# Fitting a minibinder to a helical patch on an ABM domain

A surface of small side chains and exposed backbone poses a chemical problem: it offers little greasy area to bury, and any polar group that a binder covers needs a partner to replace its water. The site considered here is such a surface, on an ABM domain-containing protein from Terriglobales. The binder has 69 residues. All structures and effects on binding come from computation rather than experiment.

Target sequence: MFVLHVELKVKTGLQQALENTYREVFVPAISPQPGFQSANLLRPVEDGADYRLTLVFDNQSLQQAWVATDVHQQVWPQVESQCVGFSAIGYNTV

Starting binder: QVEFRTSEDIARYLERVIETEELSDDNRDYLEALIRYLRNGGKLSPETADRIQRAARSGGVEALFRLQA

This is the structural model for those sequences.
């Protein structure tokens, strides 16, 4: 499987808005995508640390196909706009 | 060629790339996923569609596989 870890630097005061956008917009959009397995949004235990979005797909090519869709372009900016920045690292399971 | 007017135009271009280019298994899987998505009524993002259009005009296929971080 392919696992994408996205570190989200959430704008001060927008944490609840990010969680709402994740549940109400992002999850419904990604859920039917080919090869999608799971998504988790992780709230940090320590104040001021970053959120983490963990995405699992069957393989990296299917995750990149999701990124290529018009649906992704419509929903990802809504997540991104609630952040000052983000970074992503991909992993393959062994 | 190619000016793409429909999703099918893009799908046919991507099939030609699969037929004519030496691709890794991952790159082939990516293009095949795009073709299936397009033929099932899906739409690519404008950014991705533009990238494919530029690759078709230049003949350079490496731009098709630039990672979106």
């Amino acid at each position: 499987m392919f696992v994408l870890h996205v570190e989200l630097k959430v704008k001060t005061g927008l944490q609840q808005a990010l969680e709402n956008t994740y549940r109400e917009v992002f999850v419904p959009a990604i859920s039917p995508q080919p090869g999608f397995q799971s998504a988790n949004l992780l709230r940090p235990v320590e104040d001021g640390a970053d959120y983490r979005l963990t995405l699992v797909f069957d393989n990296q090519s299917l995750q990149q196909a999701w990124v290529a869709t018009d649906v992704h372009q419509q929903v990802w900016p809504q997540v991104e706009s609630q952040c000052v920045g983000f970074s992503a690292i991909g992993y393959n399971t062994v | 060629q190619v000016e793409f007017r429909t999703s099918e135009d893009i799908a046919r271009y991507l099939e030609r790339v699969i037929e004519t280019e030496e691709l890794s298994d991952d790159n082939r899987d990516y293009l095949e996923a795009l073709i299936r998505y397009l033929r099932n009524g899906g739409k690519l993002s404008p950014e991705t569609a533009d990238r494919i259009q530029r690759a078709a005009r230049s003949g350079g296929v490496e731009a098709l596989f630039r990672l979106q971080a």

At the outset, the binder's second helix lies along a target helix. Binder Asp26 hydrogen-bonds through its backbone to target Ser61, binder Tyr30 covers target Ser61, Gln64 and Ala65, and binder Leu34 and Tyr37 rest on target Ala65 and Thr69, respectively. In the following loop, binder Lys43 and Ser45 form backbone hydrogen bonds with target Asp70 and Ala68, respectively. Binder Leu44 and Thr48 also lean on target Ala68, and binder Gln68 meets target Val67.

Each round mutates the binder and compares the result with the running best, initially the starting design.

## The second helix and the adjoining loop

Round 1 combines Arg36→Glu and Tyr37→Ile, and predicted binding is far stronger. Binder Arg36 has no steady contact, whereas Glu36 lies against target Pro34. Binder Tyr37 rests only on target Thr69, but Ile37 reaches Pro34 and Ala65 as well. A compact, branched hydrocarbon plausibly fits among these small residues better than a long aromatic ring, although the two mutations share the credit. Binder Lys43 loses its packing against target Asp70 while keeping the backbone bond. This design becomes the running best; in its model, binder Asp29 also hydrogen-bonds to target Asn59, and binder Thr48 to the backbone of target Ala68.

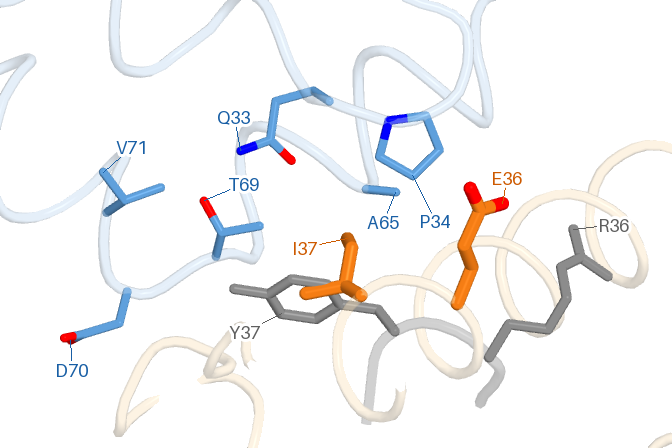
Tyr37→Ile and Arg36→Glu near target Pro34, Ala65 and Thr69, with old side chains in gray, new ones in orange and target residues in blue. Here and below, any dashes link polar atoms that lie close in one sampled model; the discussion ignores those that don't recur across predictions.

Round 2 introduces Asp26→Asn and Ser45→Asn, which lower the predicted affinity. Binder residue 26 keeps its backbone bond to target Ser61. Binder Asn45 extends the hydrogen bonding of serine to the backbone of target Val67 and Thr69, but binder Thr48 loses its bond to target Ala68. The larger amide may disturb its neighbor, and added hydrogen bonds evidently do not guarantee a gain. Both mutations are dropped.

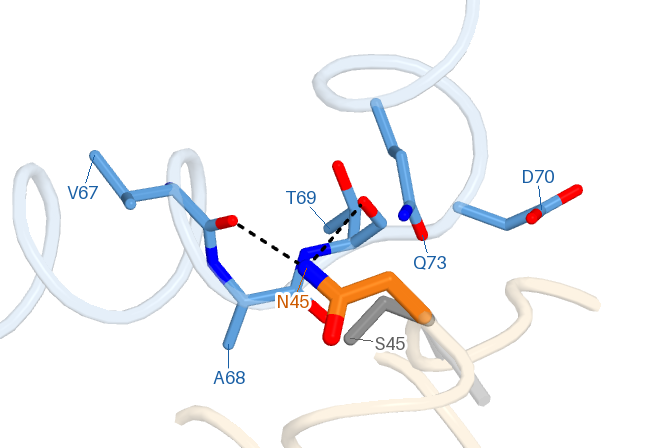
Ser45→Asn beside target Val67, Ala68, Thr69 and Gln73.

With Asp26→Met and Leu44→Asn, round 3 underperforms badly in silico. The model cannot place this binder reliably, so its contacts are unknown. In the running best, binder Leu44 only grazes target Ala68, Thr69 and Asp70. Its hydrocarbon may instead support the binder's own loop, a job that asparagine would do poorly, though the loss of binder Asp26 could also matter.

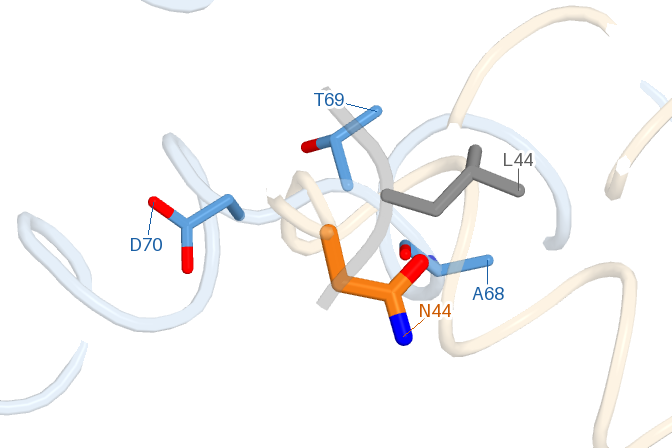
Leu44→Asn near target Ala68, Thr69 and Asp70, with the variant laid onto the earlier design's pose.

Round 4 tries Leu34→Thr and Ile37→Thr. Predicted binding is much weaker, and no dependable docking emerges. These binder positions ordinarily cover target Ala65 and, in the case of Ile37, Pro34 and Thr69. Threonine is branched like isoleucine, but it is smaller and carries a hydroxyl, so the pair probably strips away nonpolar surface while introducing groups that are costly to bury.

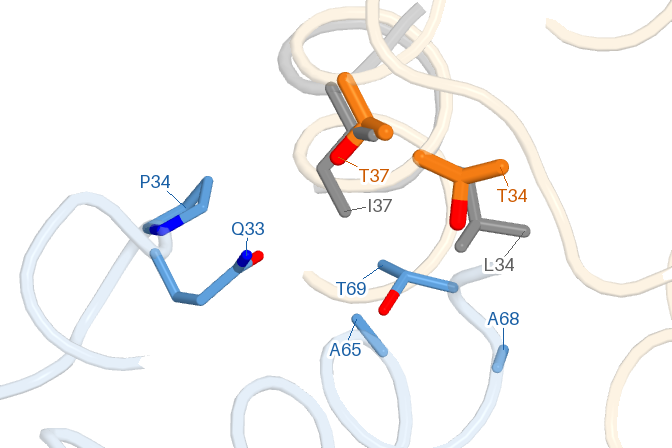
Ile37→Thr and Leu34→Thr facing target Pro34, Ala65, Ala68 and Thr69.

In round 5, Asp29→Thr accompanies Leu44→Asn, and predicted affinity is far lower. The binder's position is again uncertain. Threonine lacks the carboxylate with which binder Asp29 can accept a hydrogen bond from target Asn59. Asparagine at binder position 44 has now appeared in two large losses, which makes it suspect without isolating its effect.

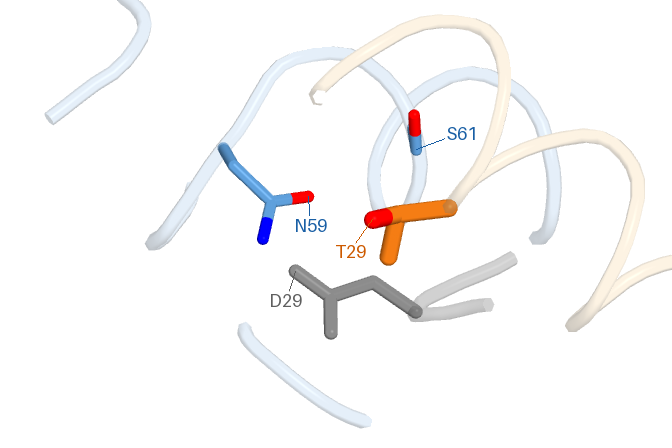
Asp29→Thr beside target Asn59 and Ser61.

Round 6 pairs Glu36→Phe with Thr48→Ile and performs about the same in silico. Binder Phe36 meets target Pro34 as glutamate does, suggesting that this contact needs no negative charge. Binder Ile48 still touches target Ala68 but has no hydroxyl to bond with its backbone. The link from binder Asp26 to target Ser61 also disappears, as does that from binder Tyr30 to target Ala65. Extra nonpolar surface may offset these losses. The running best stays unchanged.

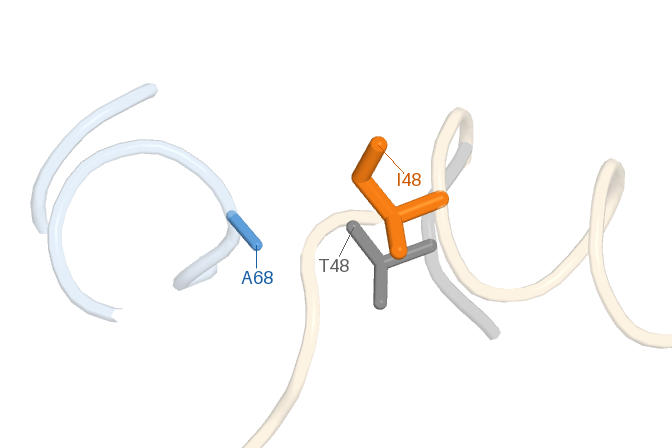
Thr48→Ile next to target Ala68.

## The helix face and its flanks

Asp29→His and Ala33→Val, in round 7, make predicted binding much weaker. Binder His29 rests on target Ser61 in place of aspartate's bond to Asn59. Binder Ala33 lightly brushes target Pro34, Leu62 and Ala65, whereas Val33 presses against Leu62 and Ala65. Meanwhile, binder Glu36 and Ile37 both lose target Pro34, and Ile37 loses target Thr69. One reading is that valine wedges the helices apart, spoiling the fit a turn away, although histidine may contribute.

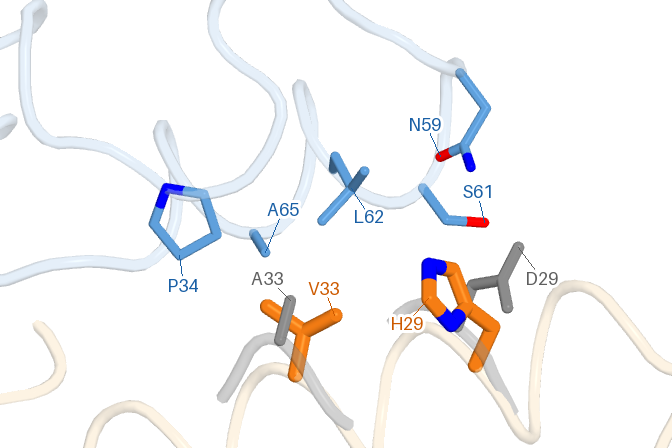
Asp29→His and Ala33→Val among target Pro34, Asn59, Ser61, Leu62 and Ala65.

Round 8 makes Leu34→Ala and Arg66→Glu, and the design falls far behind in silico. Its modelled placement is too doubtful to interpret. Alanine probably cannot cover target Ala65 as binder Leu34 does. Binder Arg66, on the fourth helix, only skims target Gln64 and Val67, but reversing its charge could affect the binder's own structure.

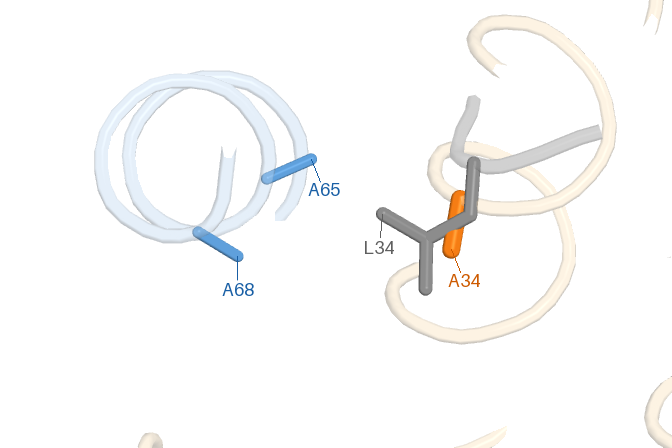
Leu34→Ala opposite target Ala65 and Ala68.

For round 9 the mutations are Asp29→His and Ser45→His. Predicted affinity drops sharply, with no settled binding position. Besides replacing the binder's partner for target Asn59, this puts a ring where binder Ser45 nestles against the backbone of target Ala68. Hydrogen bonding between backbones demands a close approach, which a bulky side chain may obstruct.

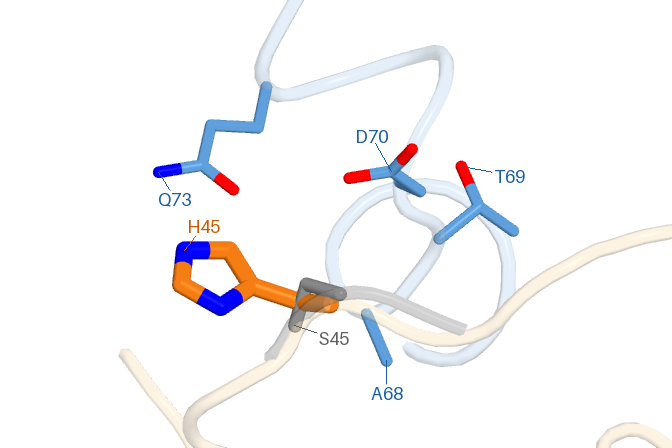
Ser45→His near target Ala68, Thr69, Asp70 and Gln73.

Round 10 tests Asp29→Glu with Ile37→Gln, giving far weaker predicted binding and no trustworthy arrangement of the two chains. Glutamate preserves the charge at binder position 29 but adds a carbon, which may misalign it with target Asn59. Glutamine brings a flexible, polar side chain to the patch formed by target Pro34, Ala65 and Thr69. Either could be responsible.

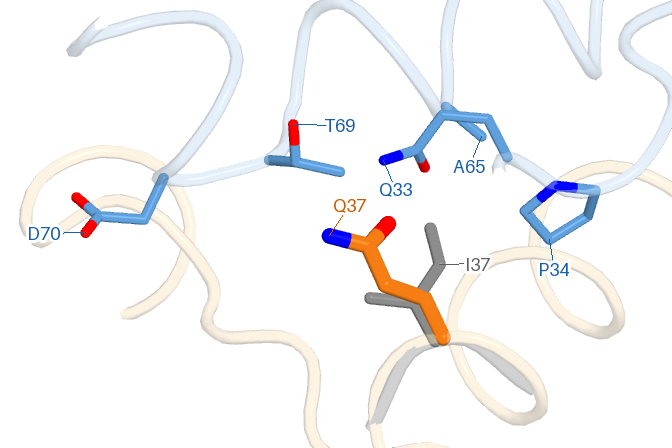
Ile37→Gln near target Pro34, Ala65 and Thr69, with the variant superimposed on the earlier design's pose.

In round 11, Ala33→Val and Leu34→Met together underperform by a wide margin in silico. The model offers no firm placement. Both new side chains are nonpolar, so greasiness alone seems insufficient opposite target Ala65. Valine adds bulk at binder position 33, as in round 7, while methionine exchanges the forked end of binder Leu34 for a more mobile chain.

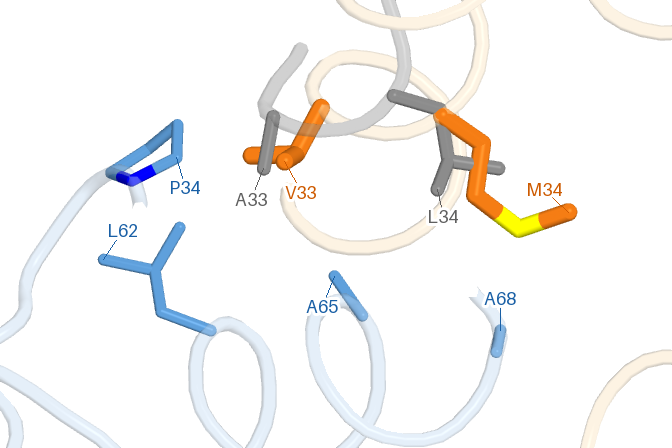
Ala33→Val and Leu34→Met facing target Pro34, Leu62, Ala65 and Ala68.

Round 12 brings Ile37→Met and Arg66→Tyr. The computed affinity is much lower and the docking unresolved. At binder position 37, methionine is about as large as isoleucine but unbranched, and may fit less well between target Pro34 and Thr69. The replacement of binder Arg66, despite its faint target contact, prevents a clean attribution.

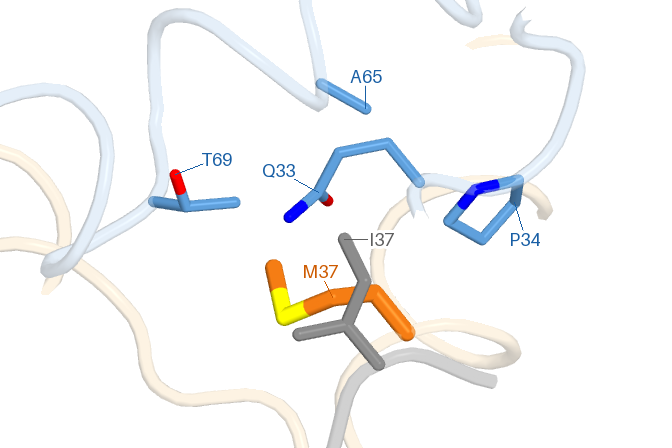
Ile37→Met beside target Pro34, Ala65 and Thr69.

When round 13 combines Leu34→Tyr and Lys43→Gly, predicted binding weakens greatly, and the complex cannot be modelled with confidence. Tyrosine may be too large for the space that binder Leu34 occupies over target Ala65. Glycine can in principle keep the backbone bond from binder position 43 to target Asp70, but its flexibility may loosen the loop that presents it.

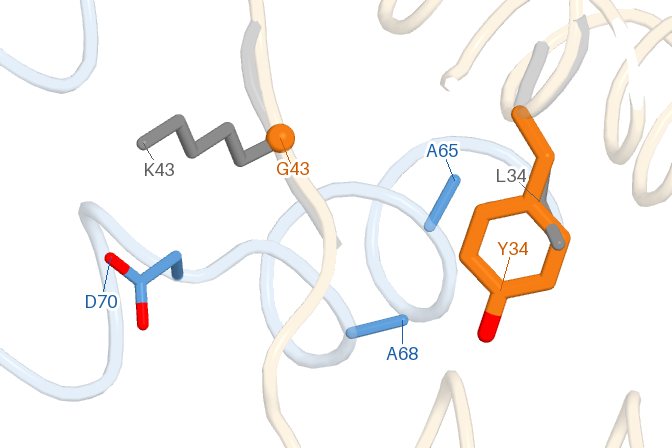
Lys43→Gly and Leu34→Tyr near target Ala65, Ala68 and Asp70, with the variant overlaid on the earlier design's pose.

Round 14 uses Asp29→His and Thr48→Trp, and predicted affinity is far lower. No reliable contacts can be read from the model. Binder Thr48 both touches target Ala68 and bonds to its backbone, and an indole is much larger than either threonine or the isoleucine of round 6. Crowding is plausible, but histidine at binder position 29 accompanies a large loss each time it appears.

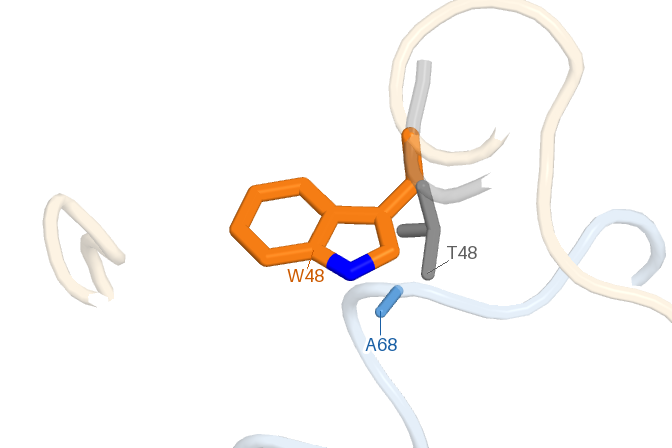
Thr48→Trp next to target Ala68.

Ile37→Tyr and Arg66→His make up round 15, which underperforms in silico. The restored binder Tyr37 touches target Thr69 and hydrogen-bonds to Asp70, but gives up isoleucine's contacts with Pro34 and Ala65. Binder Lys43 regains its packing against target Asp70, while binder His66 has no lasting contact. Read alongside round 1, this suggests that covering the nonpolar patch is worth more than reaching the aspartate. The round 1 design remains the running best.

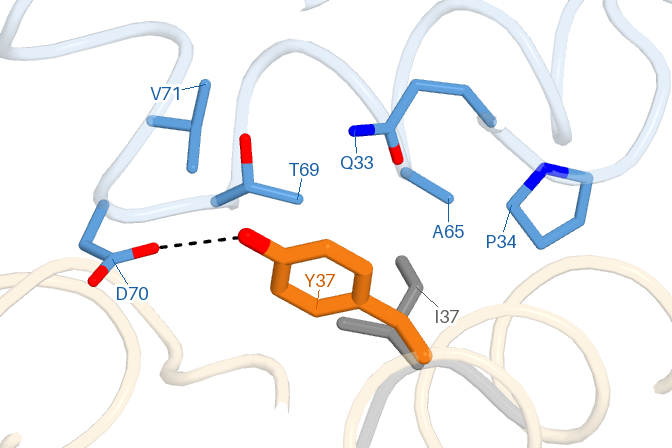
Ile37→Tyr among target Pro34, Ala65, Thr69 and Asp70.

## The chain ends and the contact helix

Round 16 changes Phe4→Leu and Ala69→Asn, and predicted binding is stronger. These binder positions lie in loops at opposite ends of the chain, and neither holds a steady target contact before or after. The contacts therefore do not explain the gain. Both mutations are carried forward in the new running best.

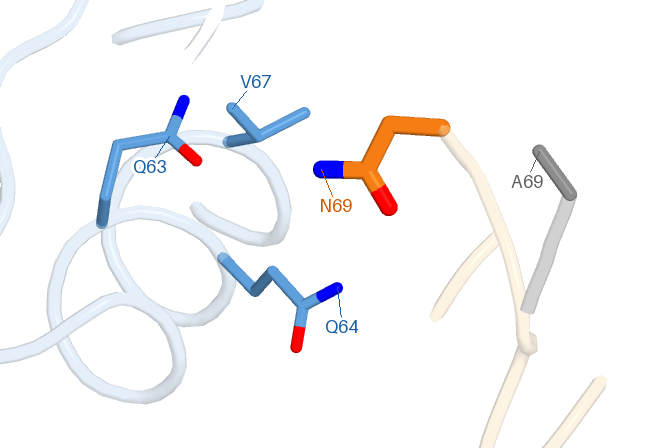
Ala69→Asn near target Gln63, Gln64 and Val67, with the old binder laid onto the new pose.

With Lys43→Arg and Asn69→Asp, round 17 leaves predicted affinity essentially level. Binder Arg43 keeps the backbone bond to target Asp70, as expected of an interaction that does not use the side chain. Binder Asp69 just brushes target Val67, where asparagine has no persistent contact. Neither mutation is retained.

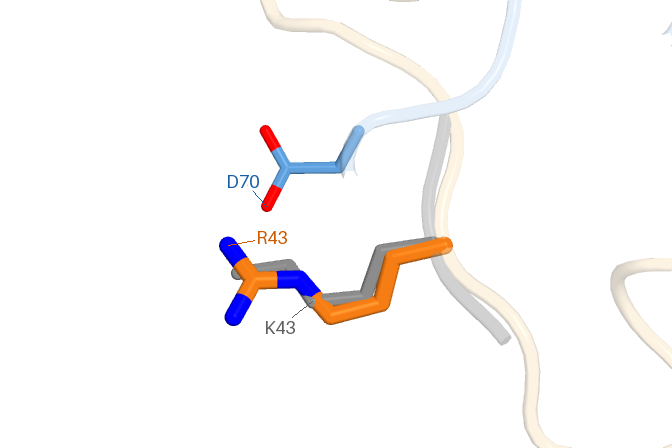
Lys43→Arg beside target Asp70.

Round 18 substitutes Asp26→Ser and Asp29→Asn, and predicted binding is weaker. Binder Ser26 keeps the backbone bond to target Ser61 and adds a side-chain bond to it. Binder Asn29, however, loses the bond to target Asn59 and only grazes Ser61. Asparagine nearly matches aspartate in shape, so the carboxylate may be what matters, although this pair removes the charge at both positions. The running best stands.

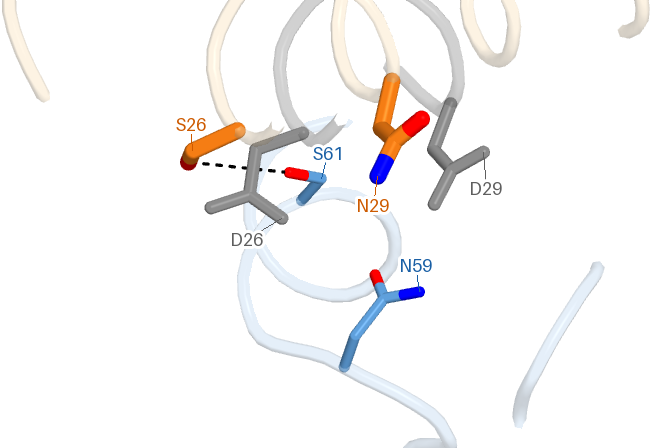
Asp26→Ser and Asp29→Asn opposite target Asn59 and Ser61.

Round 19 combines Ile37→Val and Leu64→Ile, and outperforms the running best in silico. In the model of that running best, binder Ile37 touches target Pro34 and Thr69, and Val37 keeps these contacts with one carbon fewer. Binder position 64, on the fourth helix, has no steady target contact with either side chain. Valine may fit more neatly, or isoleucine may adjust the binder's own packing, but the unchanged contacts cannot decide. Both mutations are kept.

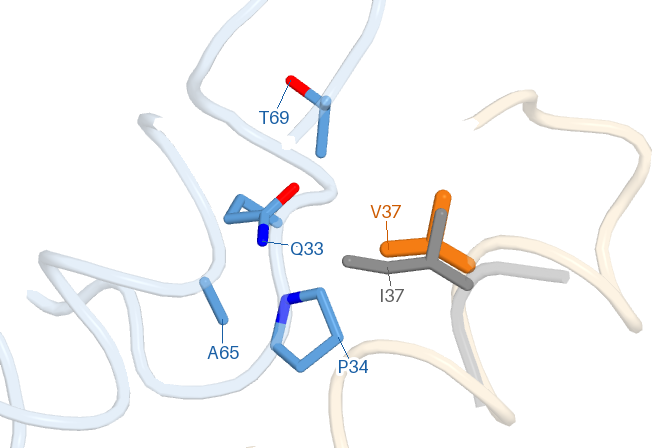
Ile37→Val beside target Pro34, Ala65 and Thr69.

## What this target asks of a binder

The round 19 design is the best overall. It differs from the start by Phe4→Leu, Arg36→Glu, Tyr37→Val, Leu64→Ile and Ala69→Asn. Its predicted binding is far stronger than that of the starting design, and its interface is modelled with confidence.

Final binder: QVELRTSEDIARYLERVIETEELSDDNRDYLEALIEVLRNGGKLSPETADRIQRAARSGGVEAIFRLQN

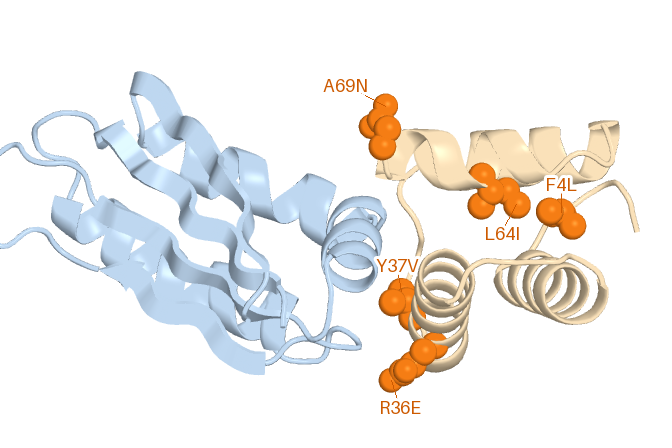
The whole final complex, with the target in pale blue, the binder in pale orange and side chains that differ from the start as orange spheres.

Because the mutations come in pairs, preferences at single positions remain inferences. The predictions favor a closely fitted nonpolar face on the binder's second helix. A branched hydrocarbon, valine or isoleucine, suits binder position 37 against target Pro34 and Thr69. Leucine suits binder position 34 over target Ala65, and a small alanine suits binder position 33 beside target Pro34. Binder position 36 also meets that proline and appears to accept glutamate or phenylalanine. Binder Tyr30 covers target Ser61, Gln64 and Ala65, though no alternative is tested.

Around this face, the predictions favor short polar side chains and close backbone contact. Binder Asp29 pairs with target Asn59, and every design that replaces it fares worse in silico. The backbones of binder Asp26 and Lys43 bond to target Ser61 and Asp70, respectively, with arginine apparently acceptable at position 43. Binder Ser45 and Thr48 hold the backbone of target Ala68, and in the final model binder Glu47 bonds to target Gln73.

The predictions argue against added bulk at binder positions 33 and 45, tryptophan at 48, any of the tested replacements for leucine at 34, and polar, unbranched or aromatic side chains at 37. They also counsel caution in replacing binder Leu44 or Arg66, or in putting glycine at 43. Above all, they favor keeping the nonpolar face closely seated, even where a mutation offers an extra hydrogen bond.